# Side-chain replacements in a minibinder against a Bacteroides phage integrase SAM-like domain-containing protein

The starting design is a 63-residue helical minibinder that lies against a mostly helical face of its target, a phage integrase SAM-like domain-containing protein from Bacteroides (the sequence may cover only one domain). All structures and binding effects described here are model predictions, not experimental findings.

Target: MKHTFKINFYLKRSVIRKNGKMPVVMRIIINGERTDVHLPIDVCSSMWSAEFGRASGKTDEARQVNAFLEQVHATLFTYYRQSLVEGIIVTAKGLKQRFVRLGVQPQTLLSIFRKHNDDAYLMAKSEGISMSTYKKYDLAFRRIEQFIVKQGKTDIQLCHLDMCFINDYELFLRTDCNIGINMAAKMLENPV

Starting design: MKELEEKIKKFKESGSKDEFGKVIIEVATFLQEHPDESSFEYIDALIELLDLWIEYKEKRAKQ

Predicted structure:
């Protein structure tokens, strides 16, 4: 028997909002078991491609809808793969419950880091931490952001943090930021 | 959290690439699964791990 994991997105055409848009529903299919999750987005029928399960066209609205759907898919795939590695029995219902608990927008590295740094800045202003500590967080954020932008992306999903990302980031620091990193490393080994 | 701190200590002592990779994945997984919790400890751990990796690679390059 073939092990399957599929995510399909479709419009719930039986529900029409005041603005004529229809809600997007996610269908999770694991080994023949299926369940549906109502997503908090609405899309015009004319903008939807049932063949691809995505918004069509190149408008900003279509791009934003598709970016959200890609984030949802990546999040569920991560939960699926993690459960397989841990030896947990994976069901469509269990995956739905985990997704609903965590919300409909998956966490990304820069979004979490920015929230952290905003909180750290407020603490530094109230002298809960030193301004030097905040500047350490701000520098780390700016370097990671520059690296992600150089890859042609706006952010990275947390499920893509792995050794490949770390090795590429280390290379970026040596090539594009090496003066700062090399100077800090030399100062640790050769204080002057 | 307790398990994460122990694994970070193991990497500092052993320098094992495999242990570092496991800790990175564990930090990312926790942040993904707990979006409403405070991230200070985990972001600090991520920054520390990145700095340790850079130091580790530089020490290996000198050998």
């Amino acid at each position: 028997m073939k092990h399957t994991f599929k995510i399909n997105f479709y419009l719930k055409r039986s529900v029409i909002r005041k603005n004529g848009k229809m809600p997007v529903v996610m269908r999770i299919i694991i080994n023949g078991e299926r369940t549906d999750v109502h997503l908090p987005i609405d899309v015009c029928s004319s903008m939807w491609s049932a063949e691809f399960g995505r918004a069509s066209g190149k408008t900003d609205e279509a791009r934003q809808v598709n970016a959200f759907l890609e984030q949802v898919h990546a999040t569920l795939f991560t939960y699926y793969r993690q459960s397989l590695v841990e030896g947990i029995i994976v069901t469509a219902k269990g995956l739905k419950q985990r997704f609903v608990r965590l919300g409909v927008q998956p966490q990304t590295l820069l979004s979490i880091f920015r929230k952290h740094n905003d909180d750290a800045y407020l603490m530094a202003k109230s002298e809960g931490i030193s301004m030097s500590t905040y500047k350490k967080y701000d520098l780390a954020f700016r370097r990671i952001e520059q690296f992600i932008v150089k890859q042609g992306k706006t952010d990275i999903q947390l499920c893509h943090l792995d050794m490949c990302f770390i090795n590429d980031y280390e290379l970026f620091l040596r090539t594009d930021c090496n003066i700062g990193i090399n100077m800090a490393a030399k100062m640790l080994e050769n204080p002057v | 959290m307790k398990e994460l701190e122990e694994k970070i200590k193991k990497f500092k002592e052993s320098g094992s690439k495999d242990e570092f990779g496991k800790v990175i994945i564990e930090v990312a997984t926790f942040l993904q699964e707990h979006p409403d919790e405070s991230s200070f400890e985990y972001i600090d751990a991520l920054i520390e791990l990145l700095d340790l990796w850079i130091e580790y690679k530089e020490k290996r390059a000198k050998q």

On binder helix 2, F20, I24 and A28 cover target L158, L161, M163 and I166. On helix 3, F40, I43 and I47 lie along the target surface around F113, H116 and Y137, while L50, W53 and I54 extend toward I166 and E170. Binder D44 and W53 hydrogen-bond to target Y137 and N167, and binder E33 and K57 form salt bridges with target R98 and E170.

Each trial is built on and compared with the reference, the best design up to that point.

## Trial 1: Q32Y/H34R/F40Y

With Q32Y/H34R/F40Y, predicted affinity falls. In the reference, binder Q32 rests on target Q107, loop residue H34 has no stable partner, and F40 covers target H116, D119, A120 and M123. The variant cannot be placed reliably, so its contacts offer no explanation.

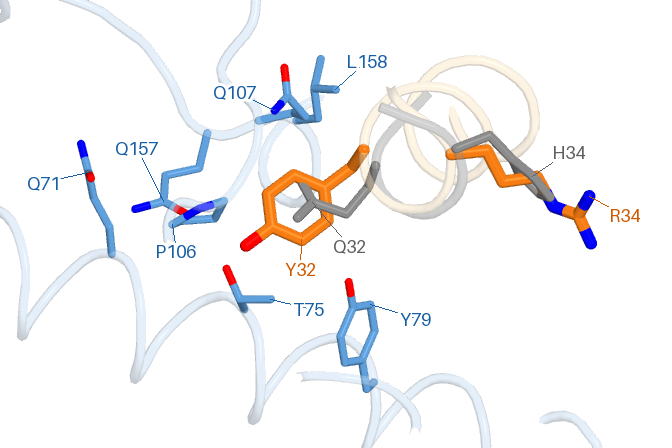
Q32Y/H34R laid onto the reference pose near target Q107 and L158, with old side chains gray, new ones orange and target residues blue. Each close-up shows one of several predicted models, with close polar atoms joined by dashes; the text follows the consensus of the predictions, so the two can differ.

## Trial 2: H34V/E58F

H34V/E58F has a negative predicted effect. Binder H34 has no steady contact to lose, and E58, late in helix 3, only grazes target N182 and A185. The variant's pose is uncertain and the cause unclear.

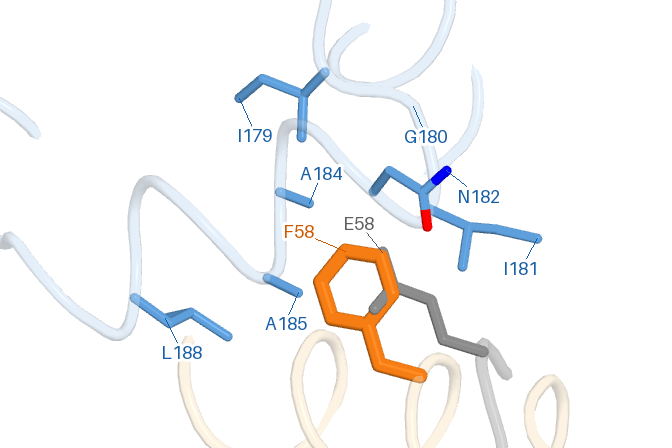
E58F beside target I181, N182 and A185.

## Trial 3: P35H/D44F

P35H/D44F lowers predicted affinity. Binder P35 touches target Q107 from the loop, and D44 hydrogen-bonds to target Y137. Phenylalanine cannot supply that bond, but with two replacements and no dependable pose, this is only a possible cause.

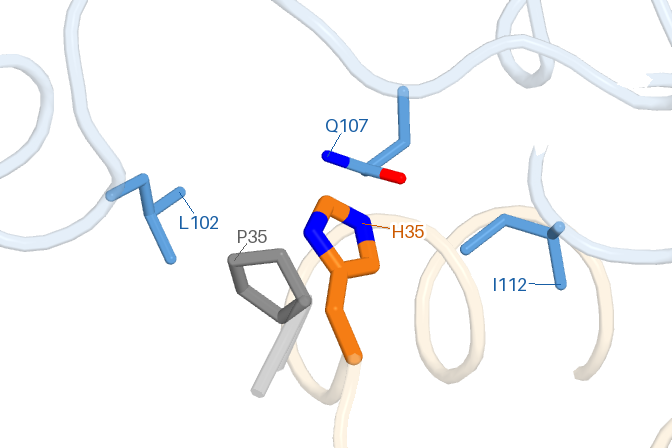
P35H laid onto the reference pose near target L102, Q107 and I112.

## Trial 4: P35D

For P35D alone, the predicted effect is negative, and the pose is again unresolved. Proline restricts the backbone, so binder P35 may help shape the loop beside target Q107 in a way that neither aspartate nor histidine can.

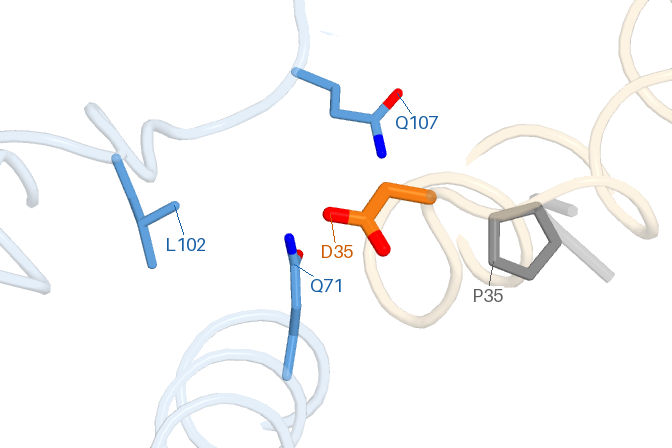
P35D near target Q71, L102 and Q107.

## Trial 5: I25E/I43T

I25E/I43T leaves predicted affinity about level, and the reference stands. Binder E25 brushes target L161, while the smaller, polar T43 keeps target I112 and H116 but loses F113. The pose shifts: binder I47 and I54 gain target H116 and L173, while the E33 salt bridge and some packing disappear. These gains and losses may cancel.

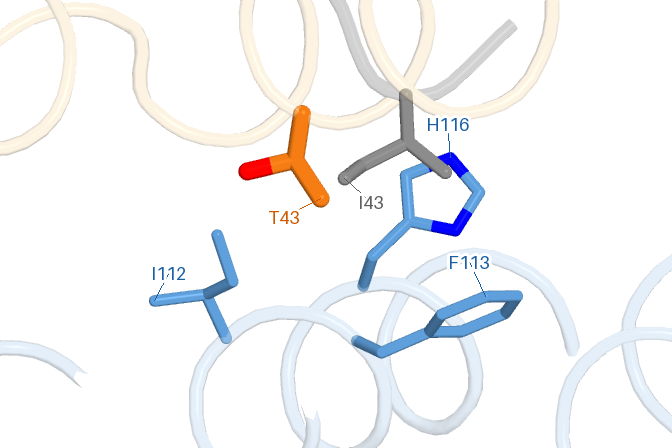
I43T beside target I112, F113 and H116.

## Trial 6: Q32F/L50I

Predicted affinity falls with Q32F/L50I. One replacement puts a ring where binder Q32 meets target Q107, and the other moves the branch point of a side chain resting on target I166 and Y169. No trustworthy pose emerges to separate their effects.

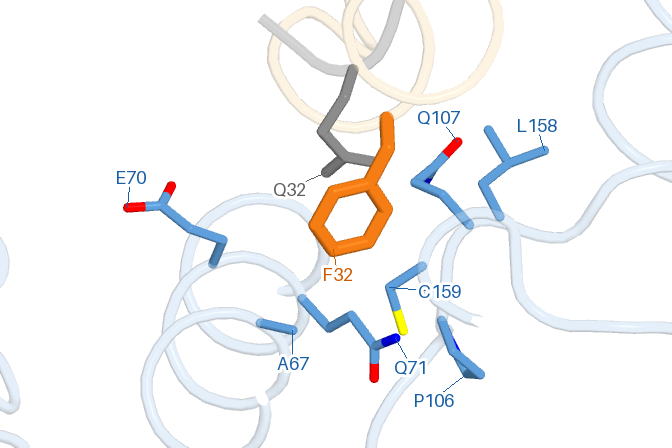
Q32F near target P106, Q107 and L158.

## Trial 7: H34Y/S39R

H34Y/S39R raises predicted affinity and becomes the reference. Binder position 34 still has no stable contact. S39, early in helix 3, only skims target I112 and H116, whereas R39 lies along I112, K115 and H116 and forms a salt bridge with D119. Binder D36 also pairs with target K115. Arginine's reach and charge plausibly outweigh repulsion from K115, although it is not tested alone.

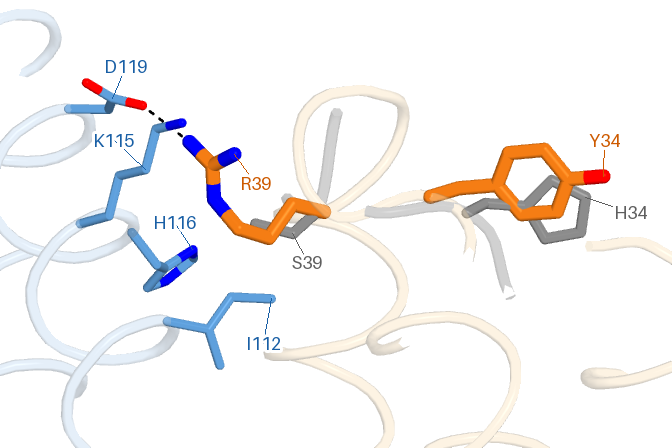
H34Y/S39R with target I112, K115, H116 and D119.

## Trial 8: R39K/E58K

The predicted effect of R39K/E58K is negative. Binder K39 keeps arginine's charge but none of its steady contacts, suggesting that charge alone is insufficient. Binder K58 settles on target I181, which E58 only brushes. The pose also shifts, costing binder K17 and F20 their packing at the target's M163 and I166 patch.

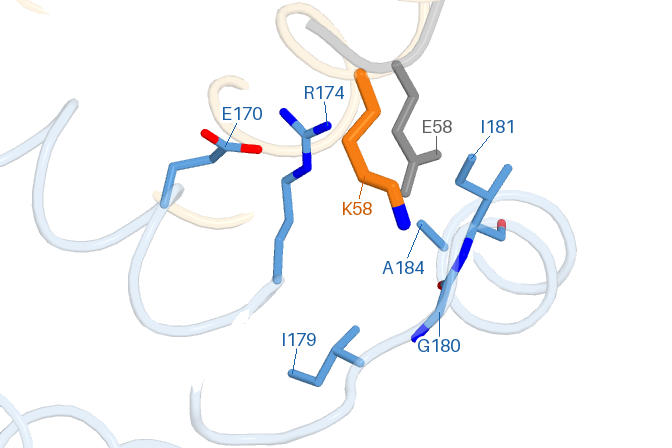
E58K near target R174, G180 and I181.

## Trial 9: I43M

With I43M, predicted affinity rises, and the variant is carried forward. In the reference, binder I43 touches target F113 and H116, and M43 adds I112. The longer, flexible side chain probably fits this largely nonpolar patch better, even though binder R39, I47 and L50 lose some packing.

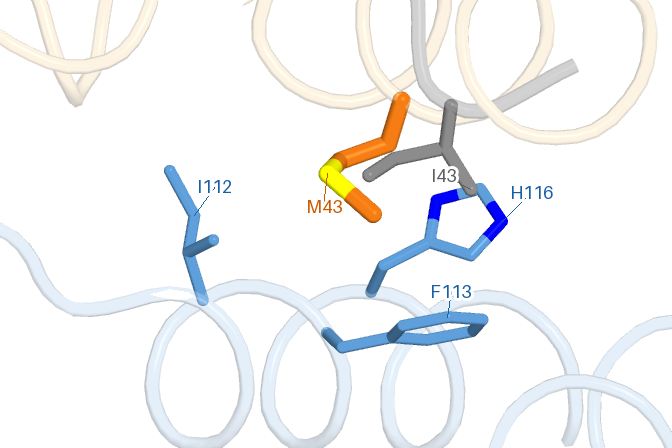
I43M against target I112, F113 and H116.

## Trial 10: I25V/L46A

I25V/L46A sharply lowers predicted affinity. Binder I25 and L46 both graze target L161, and L46 also skims L109. In the shifted pose, V25 meets target D60, A46 has no steady contact, and binder L50 and W53 lose their links to target I166 and N167. The larger side chains may support the binder's helices or its seating despite their light contact.

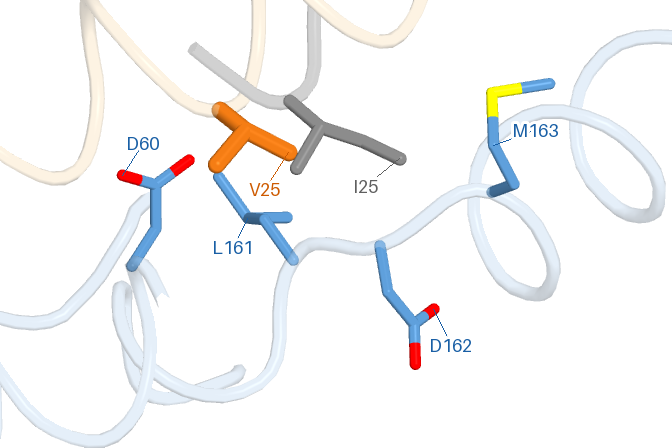
I25V near target D60, L161 and D162.

## Trial 11: L31V/R39F/F40K

For L31V/R39F/F40K, the predicted effect is strongly negative, and no reliable pose is found. The replacements shorten a binder side chain lying on target I112, remove the charge paired with target D119, and introduce a charge where F40 covers target A120 and M123. Any of these could contribute.

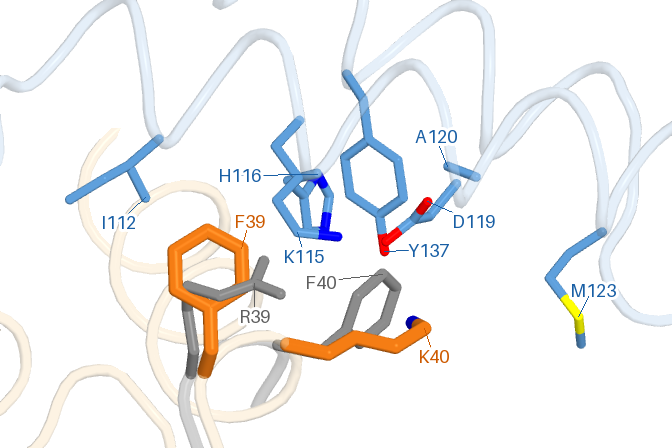
R39F/F40K near target K115, H116, D119 and M123.

## Trial 12: K57S/E58L

K57S/E58L is predicted to be roughly neutral and is not kept. Binder S57 hydrogen-bonds to target E170, which K57 now only grazes. Position 58 trades target I181 and A185 for R174, G180 and M183. Losing the binder L50 and W53 contacts with target I166 and N167 may offset any benefit.

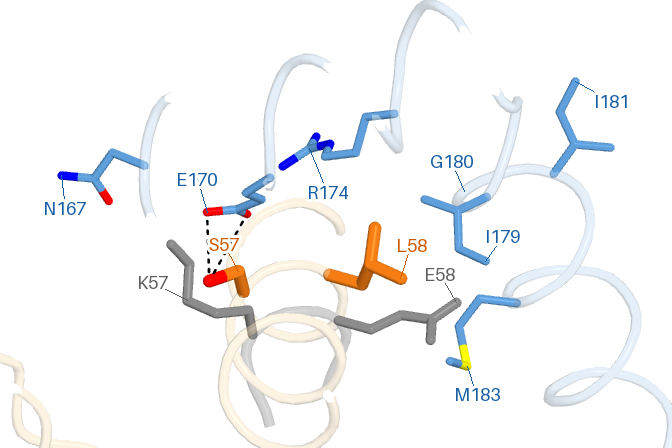
K57S/E58L near target E170, R174, G180 and M183.

## Trial 13: R39V/K62R

Predicted affinity falls steeply with R39V/K62R. Short, uncharged binder V39 just reaches target I112 and cannot pair with D119, while R62, near the binder's end, merely brushes target V192. Binder F40 also loses target D119, and W53 its bond to N167. Arginine's removal is the likelier cause, in line with the lysine and phenylalanine variants.

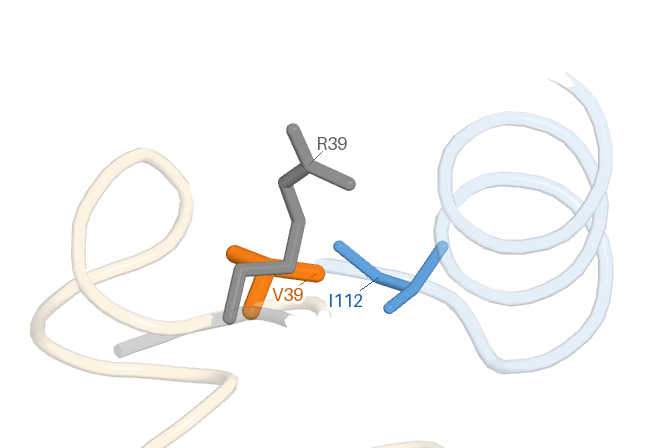
R39V beside target I112, with the reference laid onto the new pose.

## Trial 14: F40W

F40W has a negative predicted effect. Binder W40 keeps target H116, D119, A120 and M123 and adds Y137. Farther along helix 3, however, L50 loses target I166, and W53 switches its hydrogen bond from target N167 to E170. In this setting, the larger ring may alter how the helix sits.

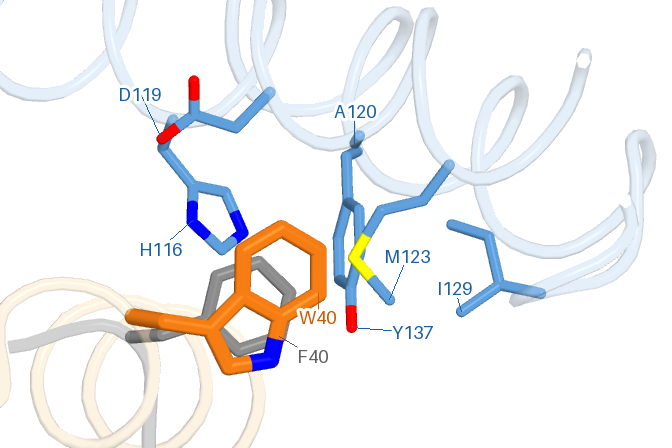
F40W against target H116, M123 and Y137.

## Trial 15: K57L/R60E

With K57L/R60E, predicted affinity rises, giving a new reference. Binder L57 nestles against target E170, L173 and I179, a partly nonpolar surface suited to leucine. Binder R60 has no stable partner, but E60 forms a salt bridge with target R174. The pose shifts, and binder K17 engages target N167 and E170 as W53 loses M163 and N167. Either replacement could drive the gain.

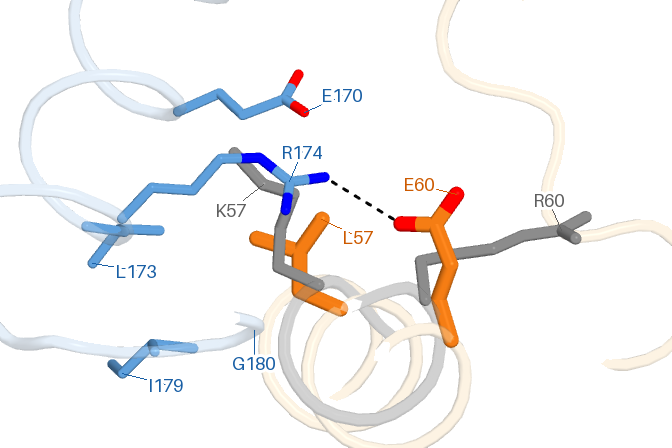
K57L/R60E near target L173, R174 and I179, with the reference laid onto the new pose.

## Trial 16: F40W/L49A/I54P

The predicted effect of F40W/L49A/I54P is positive, and all three are retained. Binder position 40 trades target Y137 for D119, and position 49 stays clear of the target. Binder P54 keeps target I179 but gives up R143 and L173. In the shifted pose, binder Q32 moves from target Q107 to C159, and E58 hydrogen-bonds to the target G180 backbone. Proline may bend helix 3 usefully, but the contacts do not settle this. Given trial 14, tryptophan's value appears to depend on context, if it helps at all.

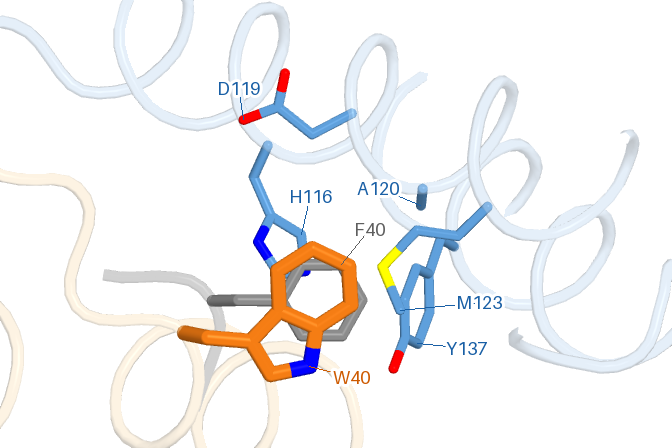
F40W against target H116, D119, A120 and M123.

## Trial 17: D36N/D51N

D36N/D51N increases predicted affinity and is adopted. In the binder loop, position 36 loses a faint contact with target A74. On helix 3, D51 leans on target K136, whereas N51 hydrogen-bonds to its backbone. Asparagine can donate a hydrogen bond where charged aspartate cannot, which may explain the gain, though neither replacement is isolated.

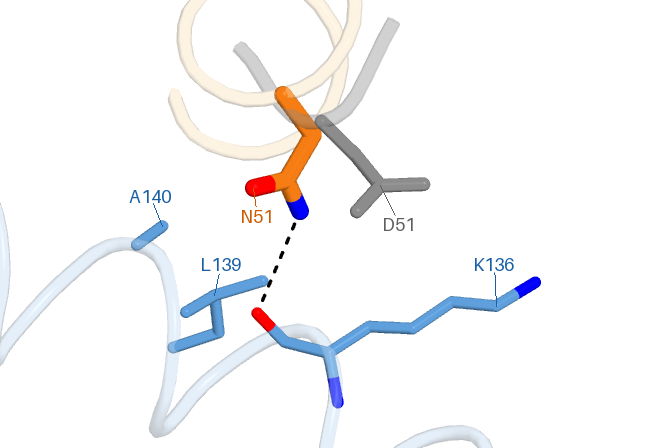
D51N beside target K136, L139 and A140.

## The final design

The best design overall carries H34Y/D36N/S39R/F40W/I43M/L49A/D51N/I54P/K57L/R60E. Its predicted affinity is far above that of the start, and its interface is modelled with confidence.

Final design: MKELEEKIKKFKESGSKDEFGKVIIEVATFLQEYPNESRWEYMDALIEALNLWPEYLEKEAKQ

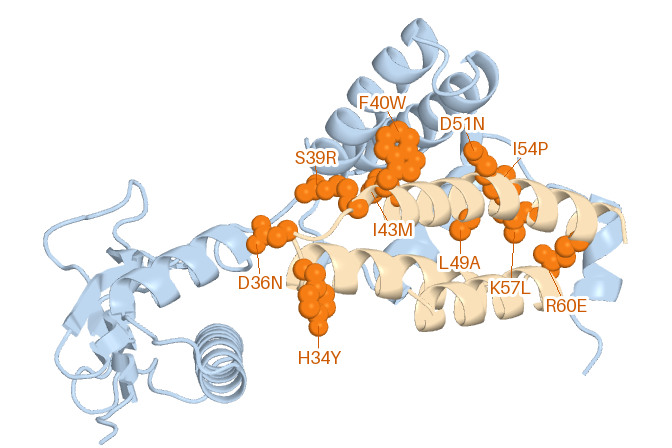
The final complex, with the target pale blue, the binder pale orange and side chains that differ from the start as orange spheres.

## What this target wants from a binder

The predictions favor a nonpolar stripe along binder helix 3: a large aromatic residue at 40 over target H116 and M123, flexible methionine at 43 against I112 and F113, I47 and L50 around F113, and leucine at 57 on L173 and I179. Binder F20, I24, A28 and L31 add a second stripe over target I166, L161 and L158. Only methionine at 43 shows a predicted gain as a single replacement.

Around these stripes, the favored designs place polar partners: binder D44 for target Y137, N51 for the K136 backbone, K17 for N167 and E170, and E60 for R174. They also keep arginine at binder position 39, although the final model shows it against target I112 without the earlier D119 salt bridge.

The predictions argue against replacing binder P35 and, less directly, against exchanging R39, shrinking I25 and L46 together, or putting an aromatic ring at 32. Extra bulk at 40 should not be assumed to help, because a local gain in contact can come with losses farther along the helix.